# Substitutions in a minibinder against acylphosphatase

The target is an acylphosphatase from Bacillota.

Target sequence: MIRRHYYFSGEVQGVGFRFRCEQIASKLHLTGWCKNLYDGRVEVELQGEPLNVNMFVSQISKQPWIEITNVEESDQPVNKSEKKFTVRYY

Starting binder sequence: QRSPNDSIEALEPGVPVEVSPDLEVFVNGARIVSNRLLESSRSSDIYEVTTEDGRVYRIRFRFEN

Predicted starting complex, target first:
Amino acid sequence: MIRRHYYFSGEVQGVGFRFRCEQIASKLHLTGWCKNLYDGRVEVELQGEPLNVNMFVSQISKQPWIEITNVEESDQPVNKSEKKFTVRYY
Amino acid sequence: QRSPNDSIEALEPGVPVEVSPDLEVFVNGARIVSNRLLESSRSSDIYEVTTEDGRVYRIRFRFEN
């Protein structure tokens, strides 16, 4: 089990990005959260098995209308008490 | 874009890997239930995976460059 933090830049707001995050995270059994940032980026944290975390990034990059121009990634400590993937609005 | 399984293959010869529309991964017809990273490079990762029947395989996930 690993946890990663991402900033996604590009055409990532107003294109269903957060909805797709929920769908893909559910399919891949990932927990975490996503939220829109005021600067136009989407911030995501993901937690789960390593293959599934990488599959998430591949899948979100292939969604209609989403165009990712930059991804900033960092490792995070695992949070074993986290049980859901949620959309945050603030 | 193409099928999700375009990026994933077993290291064992003749072992098929399939990815369902629900993103479940099947190796040799059995669903994987756990995985761990063995090796990482810029172009691919290698994982050890365990299928629901208890068998263990190695798969390669190729990154798009």
């Amino acid at each position: 089990m690993i946890r990663r933090h991402y900033y996604f830049s590009g055409e990532v707001q107003g294109v269903g990005f957060r909805f797709r995050c929920e769908q893909i995270a559910s399919k891949l059994h990932l927990t975490g959260w996503c939220k829109n940032l005021y600067d136009g980026r989407v911030e995501v944290e993901l937690q789960g098995e390593p293959l599934n975390v990488n599959m998430f990034v591949s899948q979100i990059s292939k969604q209609p209308w989403i165009e990712i121009t930059n991804v900033e990634e960092s490792d995070q400590p695992v949070n074993k008490s986290e049980k859901k993937f949620t959309v945050r609005y603030y | 874009q193409r099928s999700p399984n375009d990026s994933i293959e077993a290291l064992e010869p003749g072992v098929p890997v399939e990815v369902s529309p629900d993103l479940e991964v099947f190796v040799n017809g059995a669903r994987i239930v756990s995985n761990r990273l063995l090796e990482s490079s810029r172009s691919s990762d290698i994982y050890e995976v365990t299928t629901e029947d208890g068998r263990v395989y190695r798969i390669r996930f190729r990154f798009e460059n």

All structures and binding effects described here are computed predictions, and however plausible they look, none has been measured.

## Step 1: L23F

L23F is predicted to diminish binding relative to the starting design, which serves as the baseline. Leu23, on binder strand 3, rests against the target's helical residues Lys27, Leu28 and Gln59. With phenylalanine there, no reliable bound arrangement emerges. The ring is still hydrophobic, so its greater size or flat shape may be the difficulty.

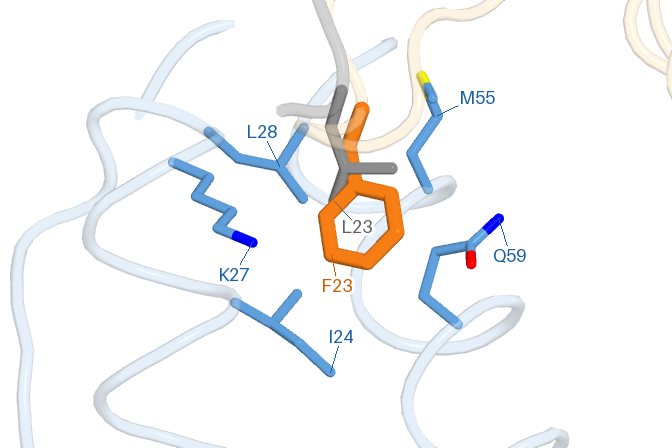
L23F, with the old side chain in gray, the new one in orange and target residues Ile24, Lys27, Leu28, Met55 and Gln59 in blue. The close-ups each come from a single predicted structure, whose polar contacts are dashed; only those that persist from model to model count as bonds in the text.

## Step 2: D45N

D45N is computed to be unfavorable. Asp45, on binder strand 5, hydrogen-bonds to the target's Asn54, and the variant cannot be placed on the target with confidence. Asparagine is nearly the same size but neutral, which suggests that the carboxylate matters, perhaps as the stronger hydrogen-bond acceptor.

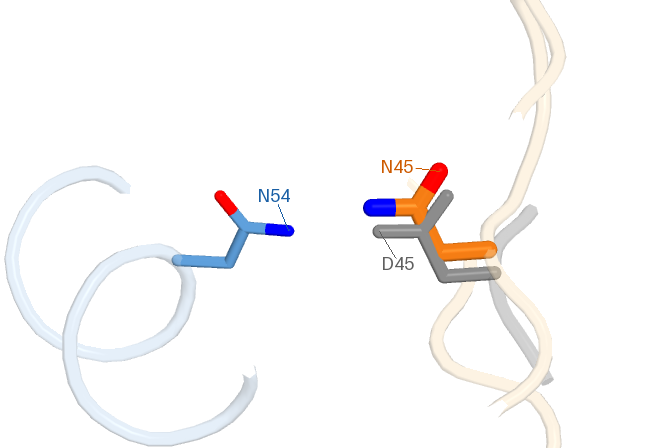
D45N beside the target's Asn54.

## Step 3: D45F

D45F is predicted to diminish binding sharply. Phenylalanine cannot reproduce the aspartate's hydrogen bond to target Asn54, and it brings a bulky nonpolar ring to a polar contact. Either could explain the loss, though the variant's own contacts are uncertain.

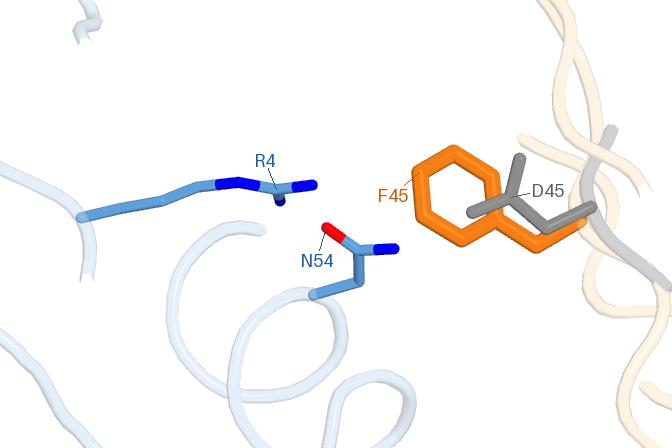
D45F overlaid on the baseline pose, with target Arg4 and Asn54.

## Step 4: L23A + Y47K

Together, L23A + Y47K are computed to be strongly unfavorable. Alanine removes most of the side chain that meets target Lys27, Leu28 and Gln59. Lysine replaces a tyrosine on binder strand 5 that lies against target Pro50 and Leu51 and hydrogen-bonds to Asn54. No dependable complex is predicted, and this step alone cannot divide the blame.

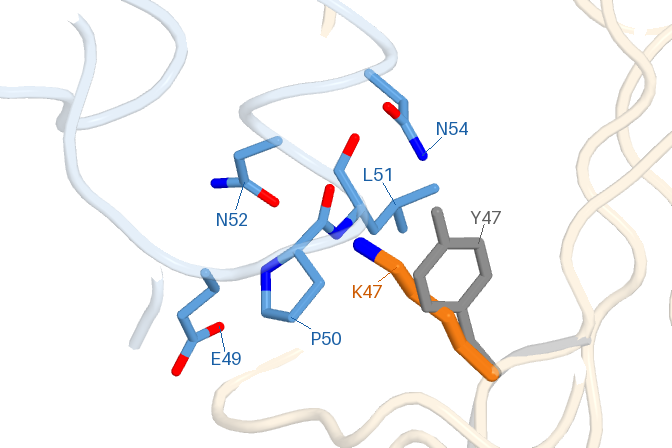
Y47K superimposed on the baseline pose, near target Glu49, Pro50, Leu51, Asn52 and Asn54.

## Step 5: Y47K

On its own, Y47K is predicted to diminish binding greatly. The binder has no well-defined position even with its Leu23 intact. Tyrosine offers both a broad ring for target Pro50 and Leu51 and a hydroxyl for Asn54, and a flexible, charged lysine is probably a poor replacement for that combination.

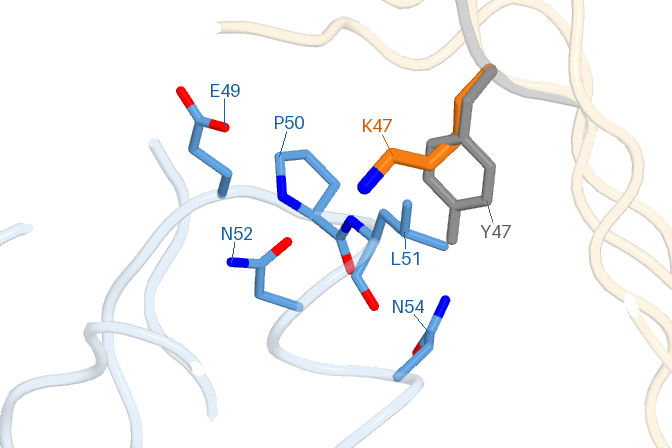
Y47K laid onto the baseline pose, with target Pro50, Leu51, Asn54 and their neighbors.

## Step 6: L23F + V33K

The pair L23F + V33K is computed to be unfavorable. Here the binder's Phe23 keeps the leucine's target partners, Lys27, Leu28 and Gln59, and also reaches Ile24. On binder strand 4, Val33 has no consistent contact, and its lysine replacement only grazes target Glu49. These contacts do not explain the loss, but both designs containing Phe23 fall behind the baseline.

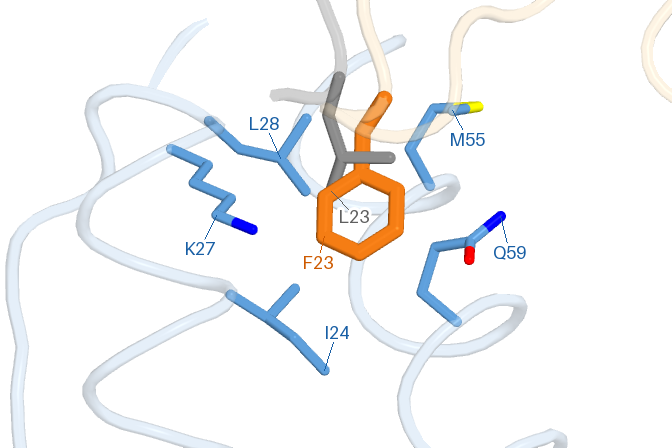
L23F among target Ile24, Lys27, Leu28, Met55 and Gln59.

## Step 7: L37V

L37V is predicted to leave binding about unchanged. On binder strand 4, Leu37 only brushes target Pro50, whereas valine settles against it. Nearby, the binder's Asn35 loses its backbone hydrogen bond to target Glu49, its packing against Leu51 and its hydrogen bond to Asn52. The gain and losses may cancel, and the starting design remains the baseline.

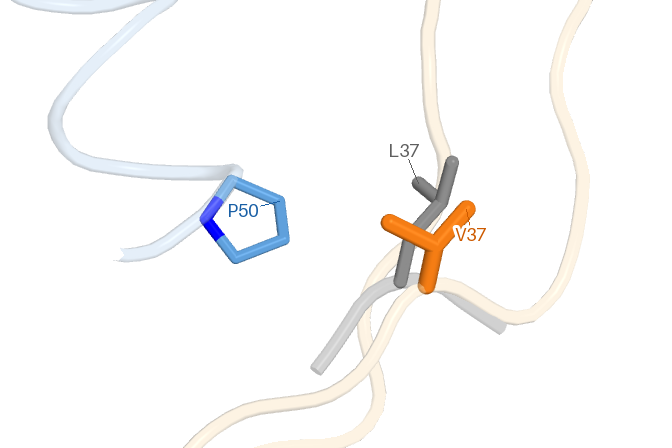
L37V next to the target's Pro50.

## Step 8: I59K

I59K is computed to be highly unfavorable. Ile59, on binder strand 6, makes only glancing contact with target Leu51, and the variant yields no trustworthy complex. So small a contact hardly accounts for the effect. Lysine may put a charge beside the hydrophobic patch or disturb the binder's own packing.

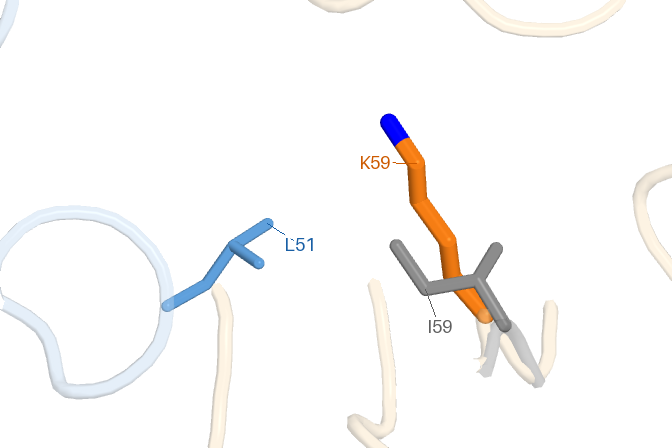
I59K overlaid on the baseline pose, beside target Leu51.

## Step 9: D45V

D45V is predicted to diminish binding severely. Valine generally suits a β-strand, but its side chain cannot hydrogen-bond to target Asn54, and the bound arrangement becomes uncertain. Since small and large nonpolar residues both fare badly here, lost polarity is a likelier cause than bulk alone.

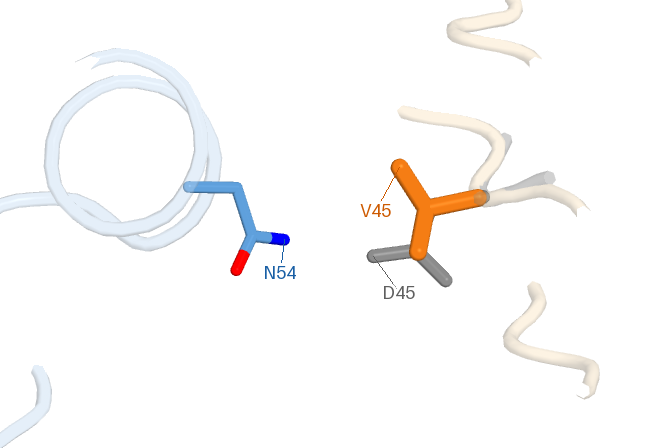
D45V superimposed on the baseline pose, with target Asn54.

## Step 10: E24K + D45S

The combination E24K + D45S is computed to be very unfavorable. Glu24, on binder strand 3, lightly touches target Lys27 and His29, so reversing its charge could create repulsion with Lys27. Serine at binder position 45 is polar but neutral, and may be too short to reach target Asn54. The variant has no reliable placement, and neither substitution is tested alone.

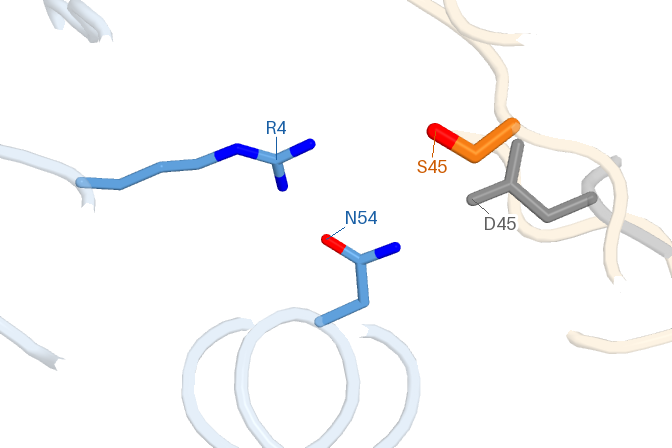
D45S with the target's Arg4 and Asn54.

## Step 11: E24F + N35E

E24F + N35E is predicted to diminish binding. The binder's Asn35 hydrogen-bonds to target Glu49, Asn52 and the backbone of Leu51, while also resting against Glu49 and Leu51. Glutamate lacks the amide's hydrogen-bond donor and could repel Glu49. Phenylalanine at binder position 24 also removes a negative charge near target Lys27. With the new contacts unresolved, either change could be responsible.

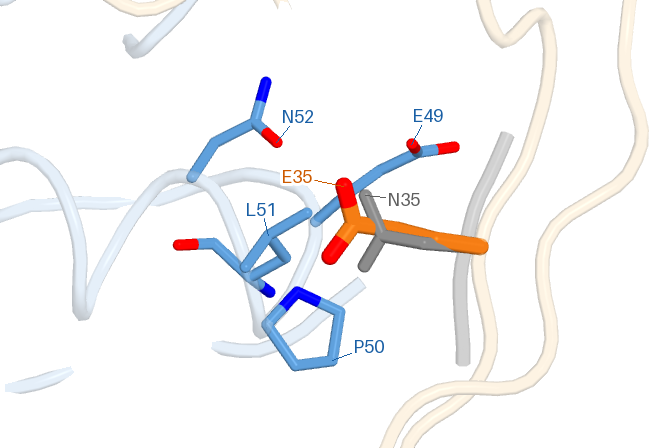
N35E laid onto the baseline pose, near target Glu49, Pro50, Leu51 and Asn52.

## Step 12: V25I

V25I is predicted to boost binding. On binder strand 3, Val25 contacts target Met55, and isoleucine keeps that contact while extending to Leu51. The extra carbon probably fills space over these hydrophobic helix residues while preserving the β-branching that suits a strand. This variant becomes the baseline.

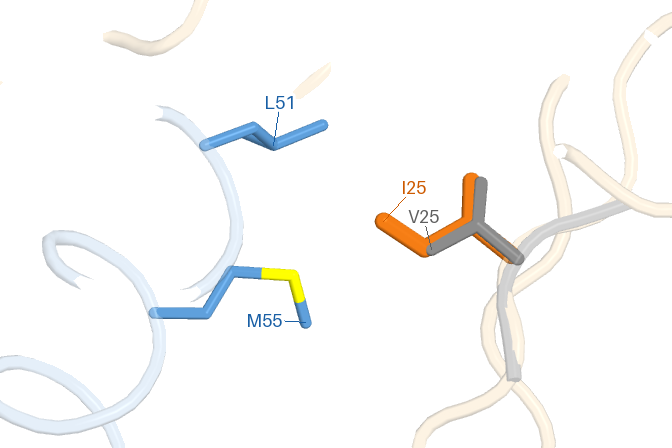
V25I with the target's Leu51 and Met55.

## Step 13: I8L + L37V

Added to the new baseline, I8L + L37V is computed to be favorable. Ile8, on binder strand 1, only skims target Met55 in that baseline, whereas leucine packs against it. The binder's Val37 again makes fuller contact with target Pro50. Elsewhere, binder Ile25 loses its contact with target Met55, and binder Asn35 loses one hydrogen bond to target Glu49.

Closer nonpolar packing seems to outweigh those losses. L37V alone is neutral on the earlier baseline, but I8L is never isolated, so the credit belongs to the pair. Both substitutions are carried forward.

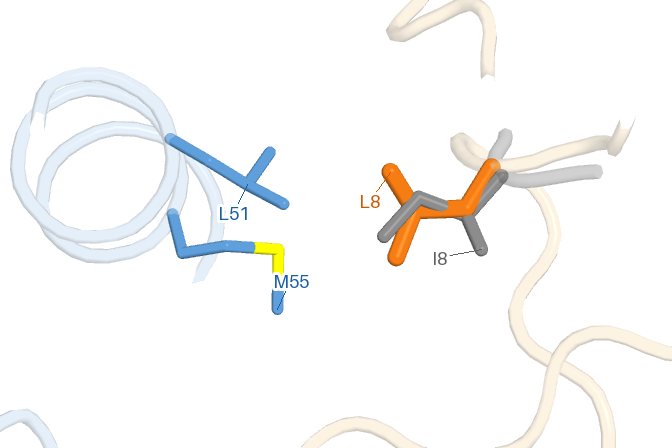
I8L near the target's Leu51 and Met55.

## Step 14: N35Q

The substitution N35Q is predicted to boost binding. Like asparagine, glutamine lies against target Leu51 and hydrogen-bonds to its backbone and to Asn52. The backbone hydrogen bond to target Glu49 gives way to packing against that residue. The longer side chain plausibly adds contact surface while keeping a neutral amide for the polar partners. Gln35 joins the baseline.

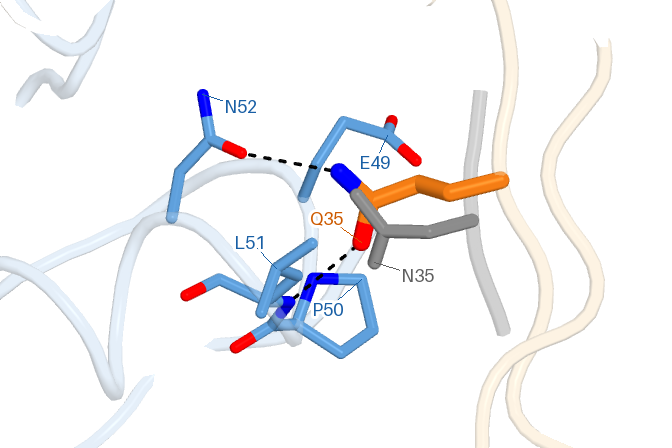
N35Q among target Glu49, Pro50, Leu51 and Asn52.

## Step 15: D22M

D22M is computed to be unfavorable. Asp22, in a binder loop, has only marginal contact with target Lys27, while methionine lies against it. Binder Ile25 regains its contact with target Met55, but binder Leu8 loses its own, and the hydrogen bond from binder Glu24 to target His29 disappears. These losses, or the removal of a negative charge near the lysine, may cost more than the new packing provides. The baseline keeps Asp22.

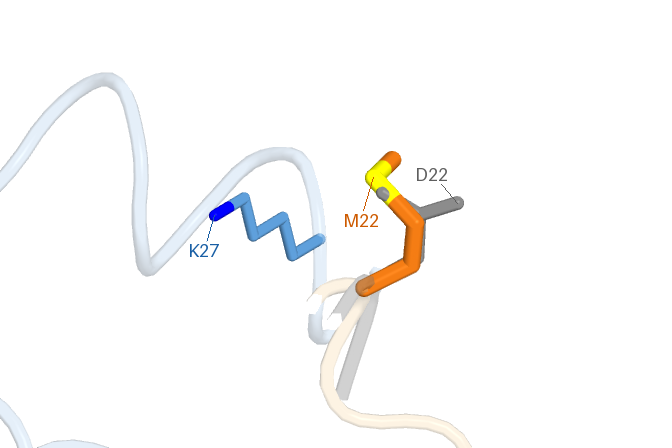
D22M beside the target's Lys27.

## Step 16: I32V + Q35Y

I32V + Q35Y is predicted to diminish binding substantially. Valine shortens a binder loop residue that only just reaches target Leu51. Tyrosine replaces the amide that bonds to target Asn52 and the Leu51 backbone, and its ring may not fit there. Position 35 has more contacts to lose, but the substitutions are not separated and the variant's placement is uncertain. Neither is kept.

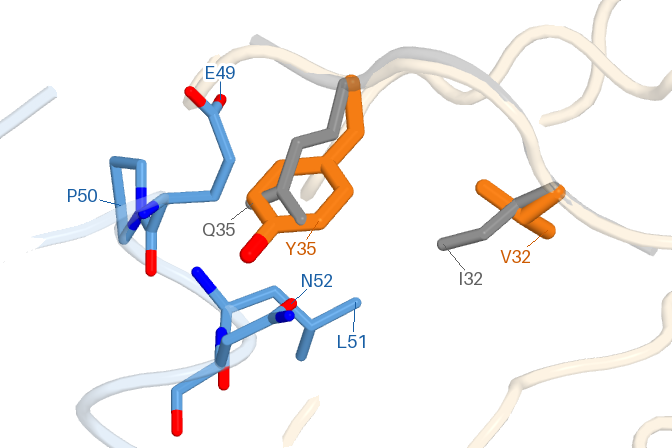
I32V + Q35Y overlaid on the baseline pose, with target Glu49, Pro50, Leu51 and Asn52.

## The final design and the target's preferences

The best design comes from step 14 and carries I8L + V25I + N35Q + L37V. It is predicted to bind far better than the starting design, and its interface is modelled with confidence.

Final binder sequence: QRSPNDSLEALEPGVPVEVSPDLEIFVNGARIVSQRVLESSRSSDIYEVTTEDGRVYRIRFRFEN

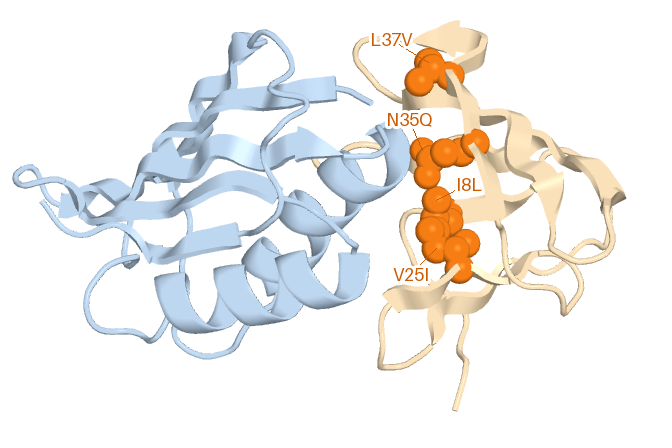
The final complex, with the target in pale blue, the binder in pale orange and the side chains that differ from the start as orange spheres.

The predictions favor closely fitted hydrophobic cover over the target's Pro50, Leu51 and Met55. Aliphatic binder residues supply much of it: Leu8 and Val19 against Met55, Ile25 against Leu51, and Val37 against Pro50. The binder's Phe61 spans target Leu51, Asn54, Met55 and Ser58, and its Phe63 rests on Asn54. At the patch formed by target Lys27, Leu28 and Gln59, leucine is preferred to phenylalanine at binder position 23.

Around this packing, the predictions favor specific polar partners. Binder position 35 does best with a neutral amide, especially glutamine, for target Asn52 and the Leu51 backbone. Target Asn54 is best served by the binder's Asp45 and Tyr47, whose ring also covers Pro50 and Leu51. The binder's Pro21 backbone and Glu24 add hydrogen bonds to target Lys27 and His29, respectively.

The computed results argue against lysine at binder positions 47 and 59, neutral replacements for Asp45, and methionine at position 22. Glutamate and tyrosine at position 35 also look risky, although each appears only alongside another substitution. Every predicted gain comes from a modest change in length or branching that preserves the side chain's chemistry.